The target is the preprotein translocase subunit SecB from an unclassified Massilimicrobiota, possibly just one domain of it: MSDLVFKGFQIKKIDFQFIDEGKDNASIGYKIEKISDYSYELFLELEFIDSDRNDEKILKLCVQISGLFDFVGDDRENLEIEQIEEIVKINGSAILFPYIRALIQNITSYDTSREIIMLPAINITEVIREIDKNNQMHSKEDKID

The starting design is a minibinder of 76 residues: MEFERVYIPLDYGYIIVAFYEEDGEVYAYVLEFDEDGNYEVFVVKGVKDGDEYIYRLDDDVVAIKDEDGNVYAEKQ

Predicted structure:
Amino acid sequence: MSDLVFKGFQIKKIDFQFIDEGKDNASIGYKIEKISDYSYELFLELEFIDSDRNDEKILKLCVQISGLFDFVGDDRENLEIEQIEEIVKINGSAILFPYIRALIQNITSYDTSREIIMLPAINITEVIREIDKNNQMHSKEDKID
Amino acid sequence: MEFERVYIPLDYGYIIVAFYEEDGEVYAYVLEFDEDGNYEVFVVKGVKDGDEYIYRLDDDVVAIKDEDGNVYAEKQ
Repeated sequence: MSDLVFKGFQIKKIDFQFIDEGKDNASIGYKIEKISDYSYELFLELEFIDSDRNDEKILKLCVQISGLFDFVGDDRENLEIEQIEEIVKINGSAILFPYIRALIQNITSYDTSREIIMLPAINITEVIREIDKNNQMHSKEDKID
Repeated sequence: MEFERVYIPLDYGYIIVAFYEEDGEVYAYVLEFDEDGNYEVFVVKGVKDGDEYIYRLDDDVVAIKDEDGNVYAEKQ
């Protein structure tokens, strides 16, 4: 039996600043990096620009975290690299997303001049699955003899 | 190396998971979530406006992709 083991959480970047100009947006980014044969690091990053009409200051917040994940067990050698990366993306993001959501809420709670920022309810695993579906659909169109 | 990104038009329940080009036209691949976390997928054709592309998500909301690749949402 092979299992994905969450080994640790790291904060990679917190960038909290007020800017003069910007337009409201939010994005969530992820990337995966192989550390060794059965060890992966999954990065999750949120970028957020929030302009409060009653407060002329515009907040720019970028938070990046990572999770370290190992596969353990004898059956792990039966996994293709694509299967390993899929498991890390899907299961790892479900583990990390609550952390980054809580971190943003905590960070913004210390600034009493503004309201706390709470990320909307997002099913991060379904979002990642839809990205993969879209990539497959457009990859098929690129396959020509 | 590069992050895979999705764009969340604030306050609106949409997530743009991809932009792509097909037959010379540009499109956005969009998820619309309900209050229970269920979602539907739809595709929006981009309309060029100067150096920007406009993606209408509903009657009130557009997503704009500017010439630098920044993505943001506006309520009309």

The site combines a strand edge with a helix. The binder's first strand pairs, backbone to backbone, with target A26, I28 and Y30, while its sheet covers the target helix bearing E126, V127, E130, I131 and N134. Every structure and outcome here is computed, and no binding measurement enters the story. Edits are always in the binder, and each mutant is compared with the parent, the best design so far.

We begin with L to E at position 10, which is predicted to be very helpful. This loop residue gives up greasy contacts with target A26 and F48 and sits near the acidic D24 and D50, so local chemistry does not explain the gain. The benefit may lie elsewhere: binder E4 gains a salt bridge to target K143, and binder F19 a backbone hydrogen bond to target I144. This mutant becomes the parent.

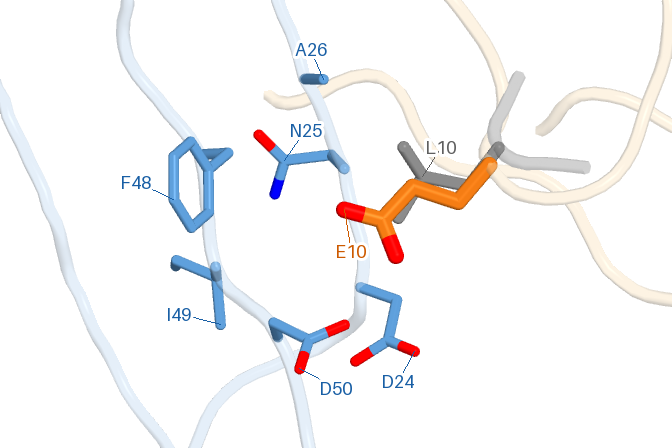
L to E at position 10 near target D24, F48 and D50, with the old side chain gray, the new one orange and target residues blue. Only one of the repeated predictions is pictured each time, with dashes for its possible hydrogen bonds; a bond that most other predictions lack is treated as absent in the text.

Next, R to H at position 5, I to E at 15 and A to G at 18 are together predicted to be very harmful. No reliable pose emerges, so we can only infer why. Histidine is a poor substitute in the arginine's salt bridges to target E45 and E47, and glutamate brings charge toward the nonpolar I122 and V127.

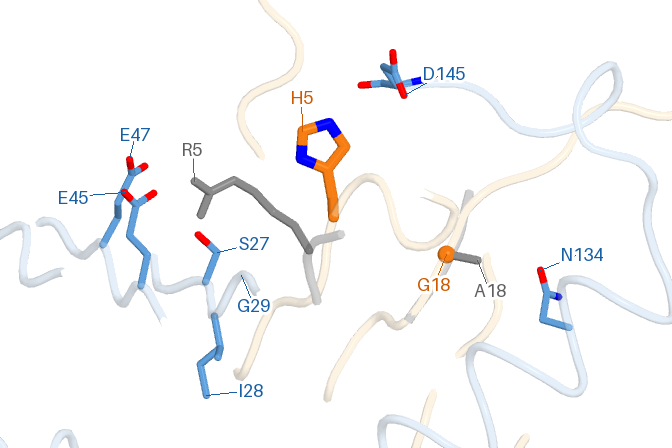
R to H at 5 and A to G at 18, overlaid on the parent's pose, with target S27, E45, E47 and N134.

For F to N at position 19, Y to R at 20 and V to A at 71, the prediction is severe harm. The binder cannot be placed with confidence. In the parent, the two rings rest against target I144 and H138 respectively, and polar replacements may give up that support.

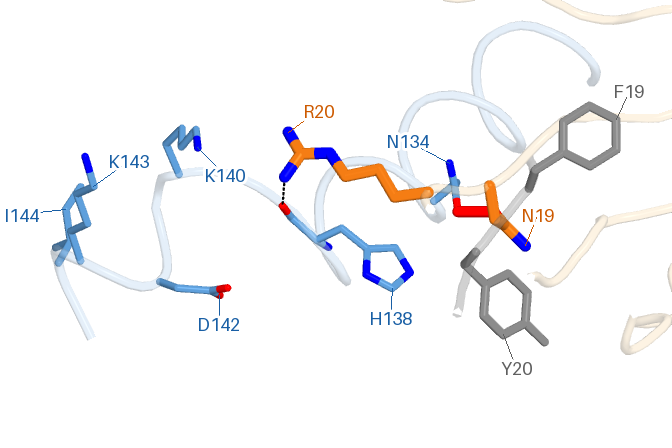
F to N at 19 and Y to R at 20, near target H138 and I144.

Combining F to Q at position 3, A to Y at 18 and F to T at 19 is predicted to be very harmful. The pose is again uncertain. Binder F3 covers a broad target patch including Y30, K31 and F43, so losing its ring is one plausible cause.

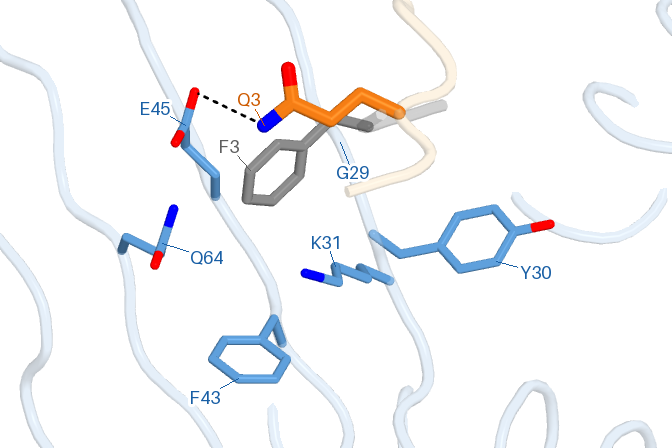
F to Q at 3, with target Y30, K31 and F43.

Now take M to L at position 1 with E to R at 10, a pair predicted to be harmful. Arginine forms salt bridges with target D24 and D50, while residue 1 trades contact with target I32 for a backbone hydrogen bond to K31. These attractive-looking contacts leave the loss unexplained.

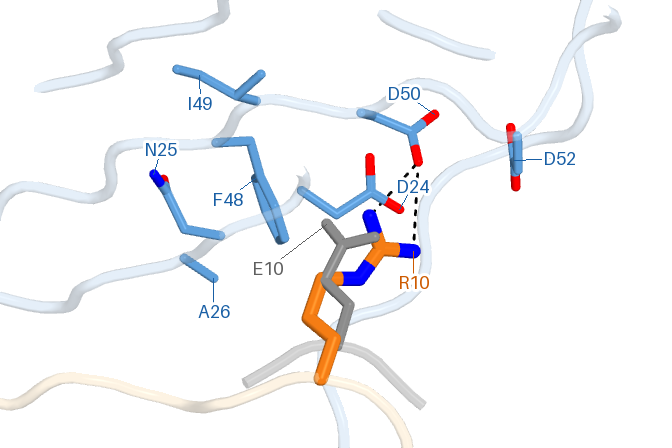
E to R at 10, with target D24 and D50.

With E to L at position 10, E to Q at 21 and A to V at 73, the mutant is predicted to suffer. Leucine regains target A26 and F48. However, residue 21 loses its backbone hydrogen bond to target D142, and binder E4 its bridge to target K143, suggesting a looser hold on the target's tail.

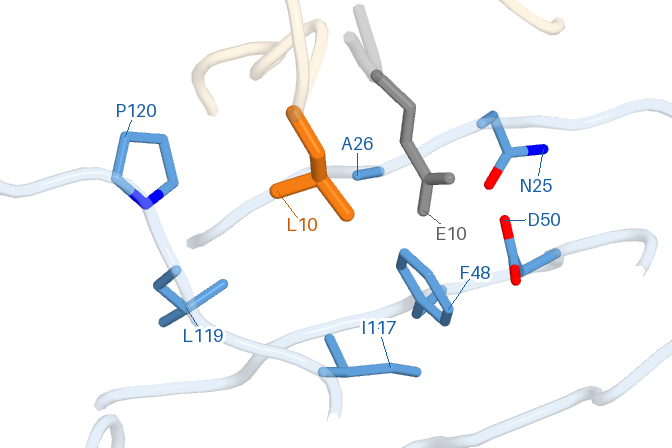
E to L at 10, with target A26, F48 and L119.

Together, V to A at position 6 and Y to W at 7 are predicted to be helpful. Alanine keeps the backbone bond to target I28 but withdraws from V127 and I131, and tryptophan lies against S27 as tyrosine did. Binder A18 settles against target N134, perhaps because the sheet has more room. Both edits carry forward.

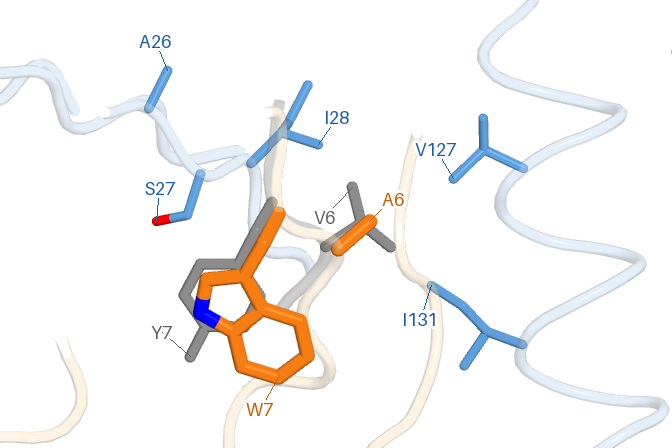
V to A at 6 and Y to W at 7, with target S27, I28, V127 and I131.

The trio of A to I at position 6, A to L at 18 and Y to K at 29 is predicted to be very harmful. Both enlarged nonpolar side chains reach target I131, and lysine forms a salt bridge with E130. The pose shifts, and binder I15 and V17 lose helix contacts, which suggests crowding.

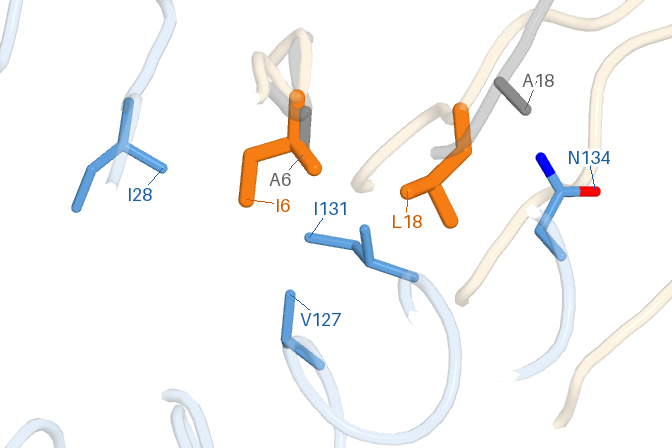
A to I at 6 and A to L at 18, with target V127, I131 and N134.

Now P to L at position 9, Y to M at 14 and Y to K at 29 are jointly predicted to be helpful. Residue 29 switches its hydrogen bond from target E130 to N134, and the other two make no lasting target contact. Binder R5 and I8 gain contacts along the target strand, possibly because removing proline lets their own strand pair better. This is the new parent.

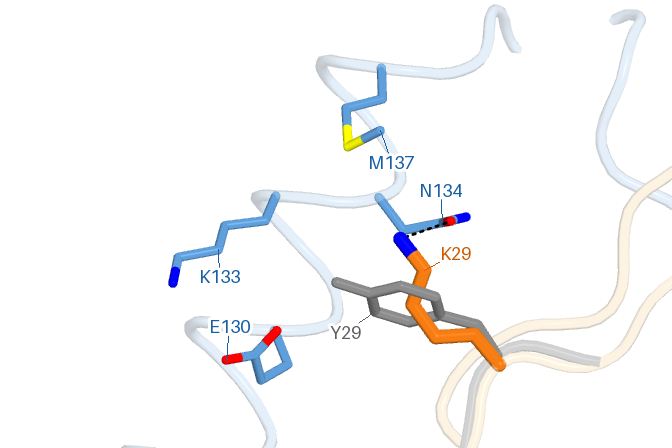
Y to K at 29, with target E130, N134 and M137.

Harm is predicted for E to M at position 2, I to V at 15 and E to D at 74. Valine still touches target I122 and V127, but the shorter aspartate loses the salt bridge to K23. Binder Y39 also lets go of target E130.

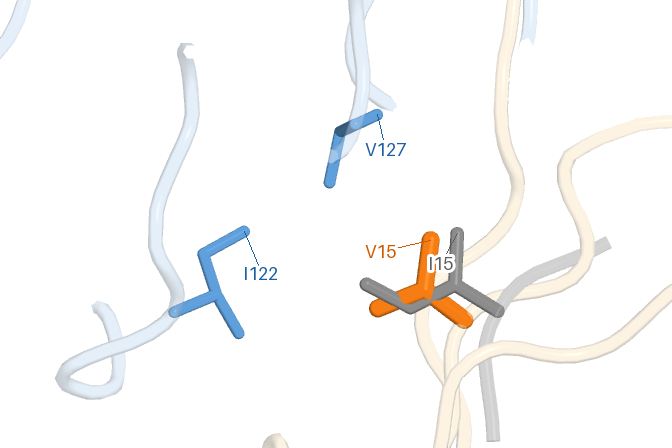
I to V at 15, with target I122 and V127.

Restoring three starting residues, A to V at position 6, E to L at 10 and K to Y at 29, is predicted to be harmful. Each regains old contacts, yet binder I15 loses target V127, and binder V17 loses target I131.

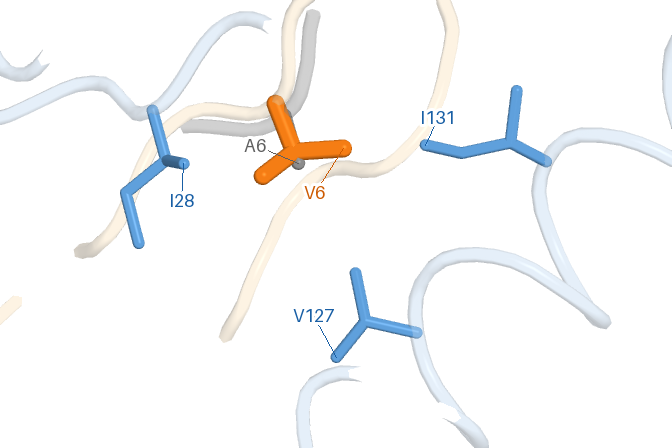
A to V at 6, with target I28, V127 and I131.

On its own, A to V at position 6 is predicted to be harmful. Valine touches target V127 and I131, and binder I15 and V17 lose those very partners. Here one edit is isolated, and the likely lesson is that bulk at position 6 holds the neighbouring strand off the helix.

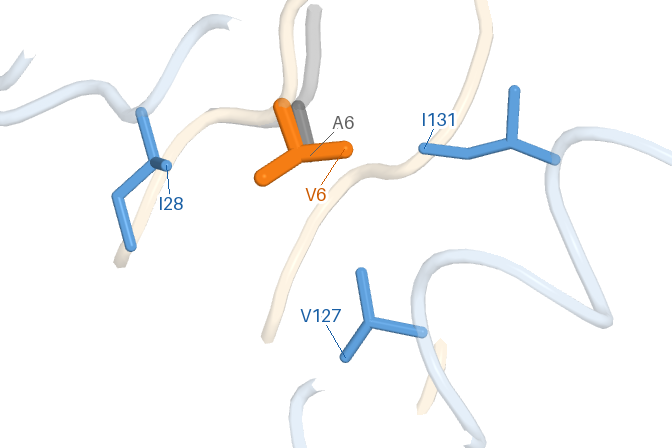
The single edit A to V at 6, with target I28, V127 and I131.

When F to Y at position 3, A to V at 6 and E to Y at 10 come together, the predicted effect is harmful. Y3 loses target Q64, while Y10 touches target P120 as glutamate did. The pose moves and the same helix contacts vanish, so valine may account for much of this.

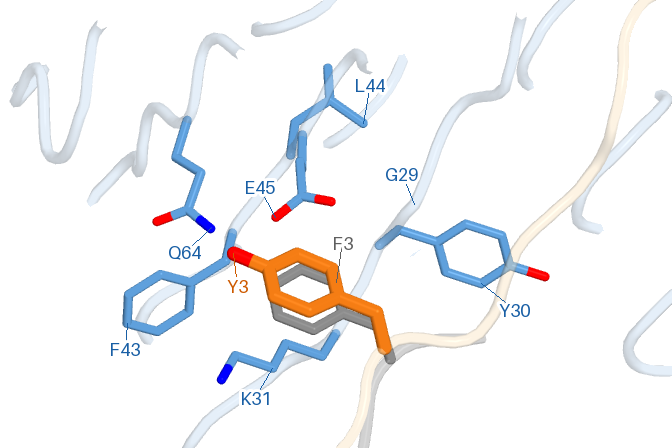
F to Y at 3, with target Y30, F43 and Q64.

The pair L to S at position 31 and K to Y at 65 is predicted to be harmful. Residue 65 only grazed the target, but leucine lay against target V127 and E130, which serine seems too small to reach. Binder Y39 also loses its hydrogen bonds to target E126 and E130.

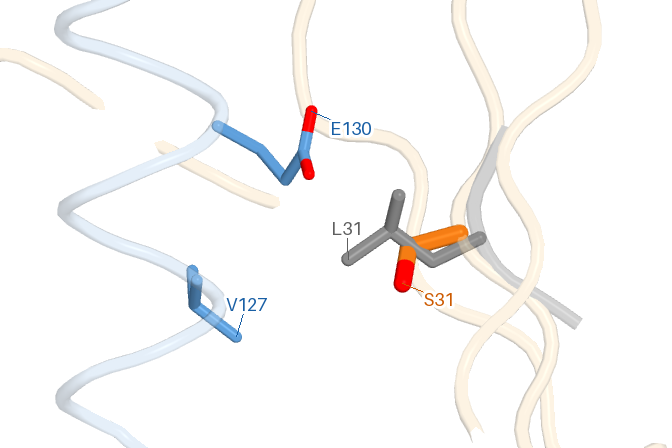
L to S at 31, with target V127 and E130.

For K to E at position 65 with Y to P at 72, the predicted harm is large. Proline still touches target K23, and the contact changes seem modest for such a loss. Lacking a backbone NH, proline may disturb the binder's last strand.

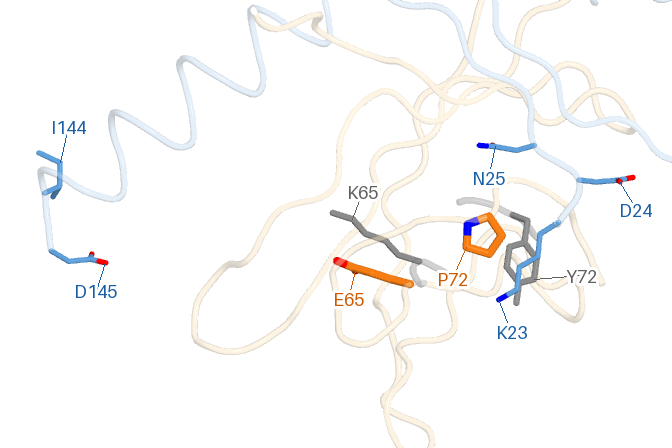
K to E at 65 and Y to P at 72, with target K23 and I144.

Changing E to I at position 4, E to K at 10 and Y to D at 39 is predicted to be harmful. Lysine gains a salt bridge to target D50, but isoleucine forfeits the one to K143. Aspartate replaces tyrosine's hydrogen bonds to target E126 and E130 with probable repulsion from E126.

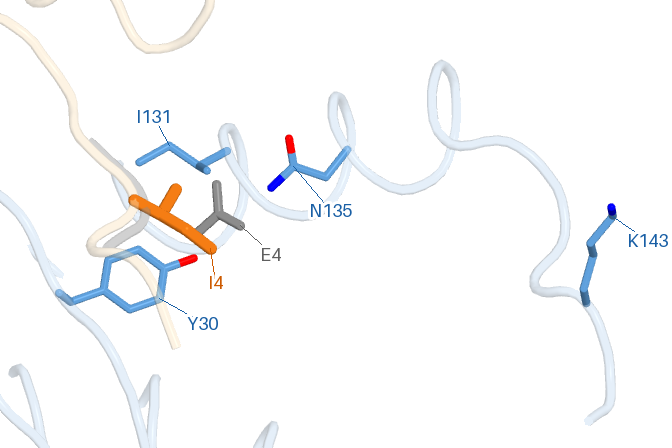
E to I at 4, with target Y30, I131 and K143.

Then come V to I at position 17, Y to L at 55 and K to N at 65, predicted to be harmful. Isoleucine keeps target E130 and I131, and the other two make no lasting target contact. Binder A18 and K29 lose interactions with target N134, hinting that even one extra carbon alters the fit.

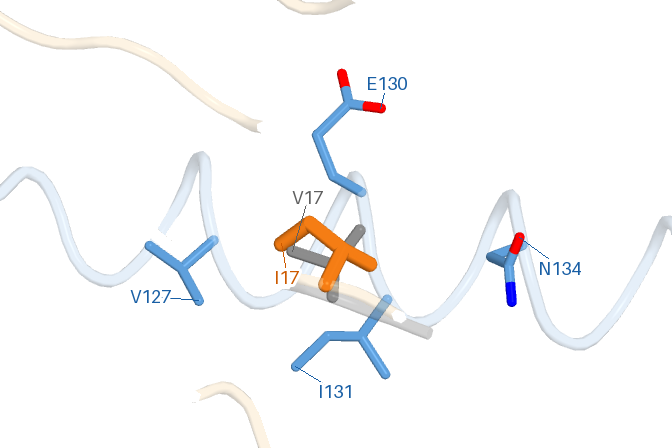
V to I at 17, with target E130, I131 and N134.

The combination of M to H at position 1, W to Y at 7 and L to P at 9 is predicted to be very harmful. The smaller ring keeps target S27 but loses D145. With proline back, binder R5 and I8 lose the strand contacts they gained when it left, consistent with poorer pairing.

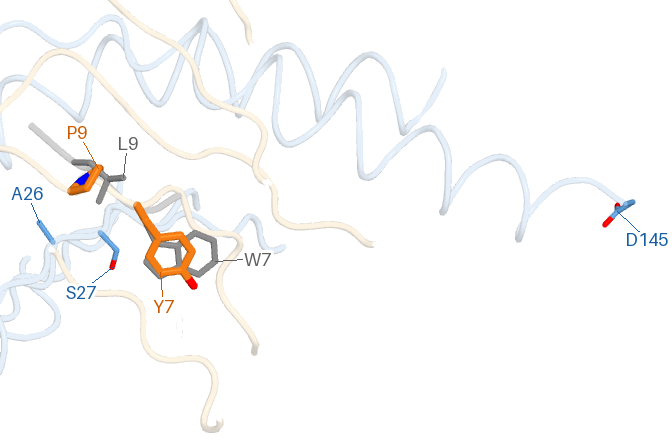
W to Y at 7 and L to P at 9, with target A26, S27 and D145.

The best design overall therefore carries A6, W7, L9, E10, M14 and K29. It is predicted to be far better than the start, with a confidently modelled interface: MEFERAWILEDYGMIIVAFYEEDGEVYAKVLEFDEDGNYEVFVVKGVKDGDEYIYRLDDDVVAIKDEDGNVYAEKQ

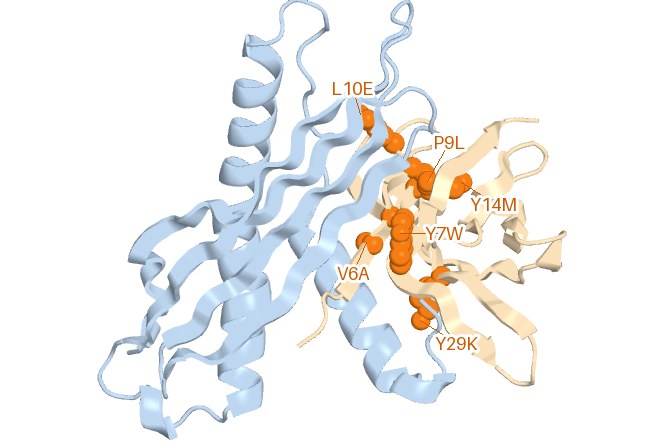
The final complex, target pale blue and binder pale orange, with side chains that differ from the start as orange spheres.

So what does this target want? The predictions favor backbone pairing through binder positions 4, 6 and 8, with further backbone bonds from 19 and 21 to the target's tail. Around that first strand they favor phenylalanine at 3, glutamate at 4 facing target K143, arginine at 5 facing target E45 and E47, and tryptophan at 7.

Against the helix, they favor small residues at binder positions 6 and 18, the nonpolar I15, V17 and L31, and hydrogen-bond donors at 29 and 39. At the edges, they favor rings at 19 and 20, a long acidic side chain at 74 and, despite its acidic neighbours, glutamate at 10.

The predictions argue against bulk at 6, proline at 9 or 72, and an acid at 39. Only the preferences at 6 and 10 rest on single edits, and the others are inferences from contacts and grouped changes.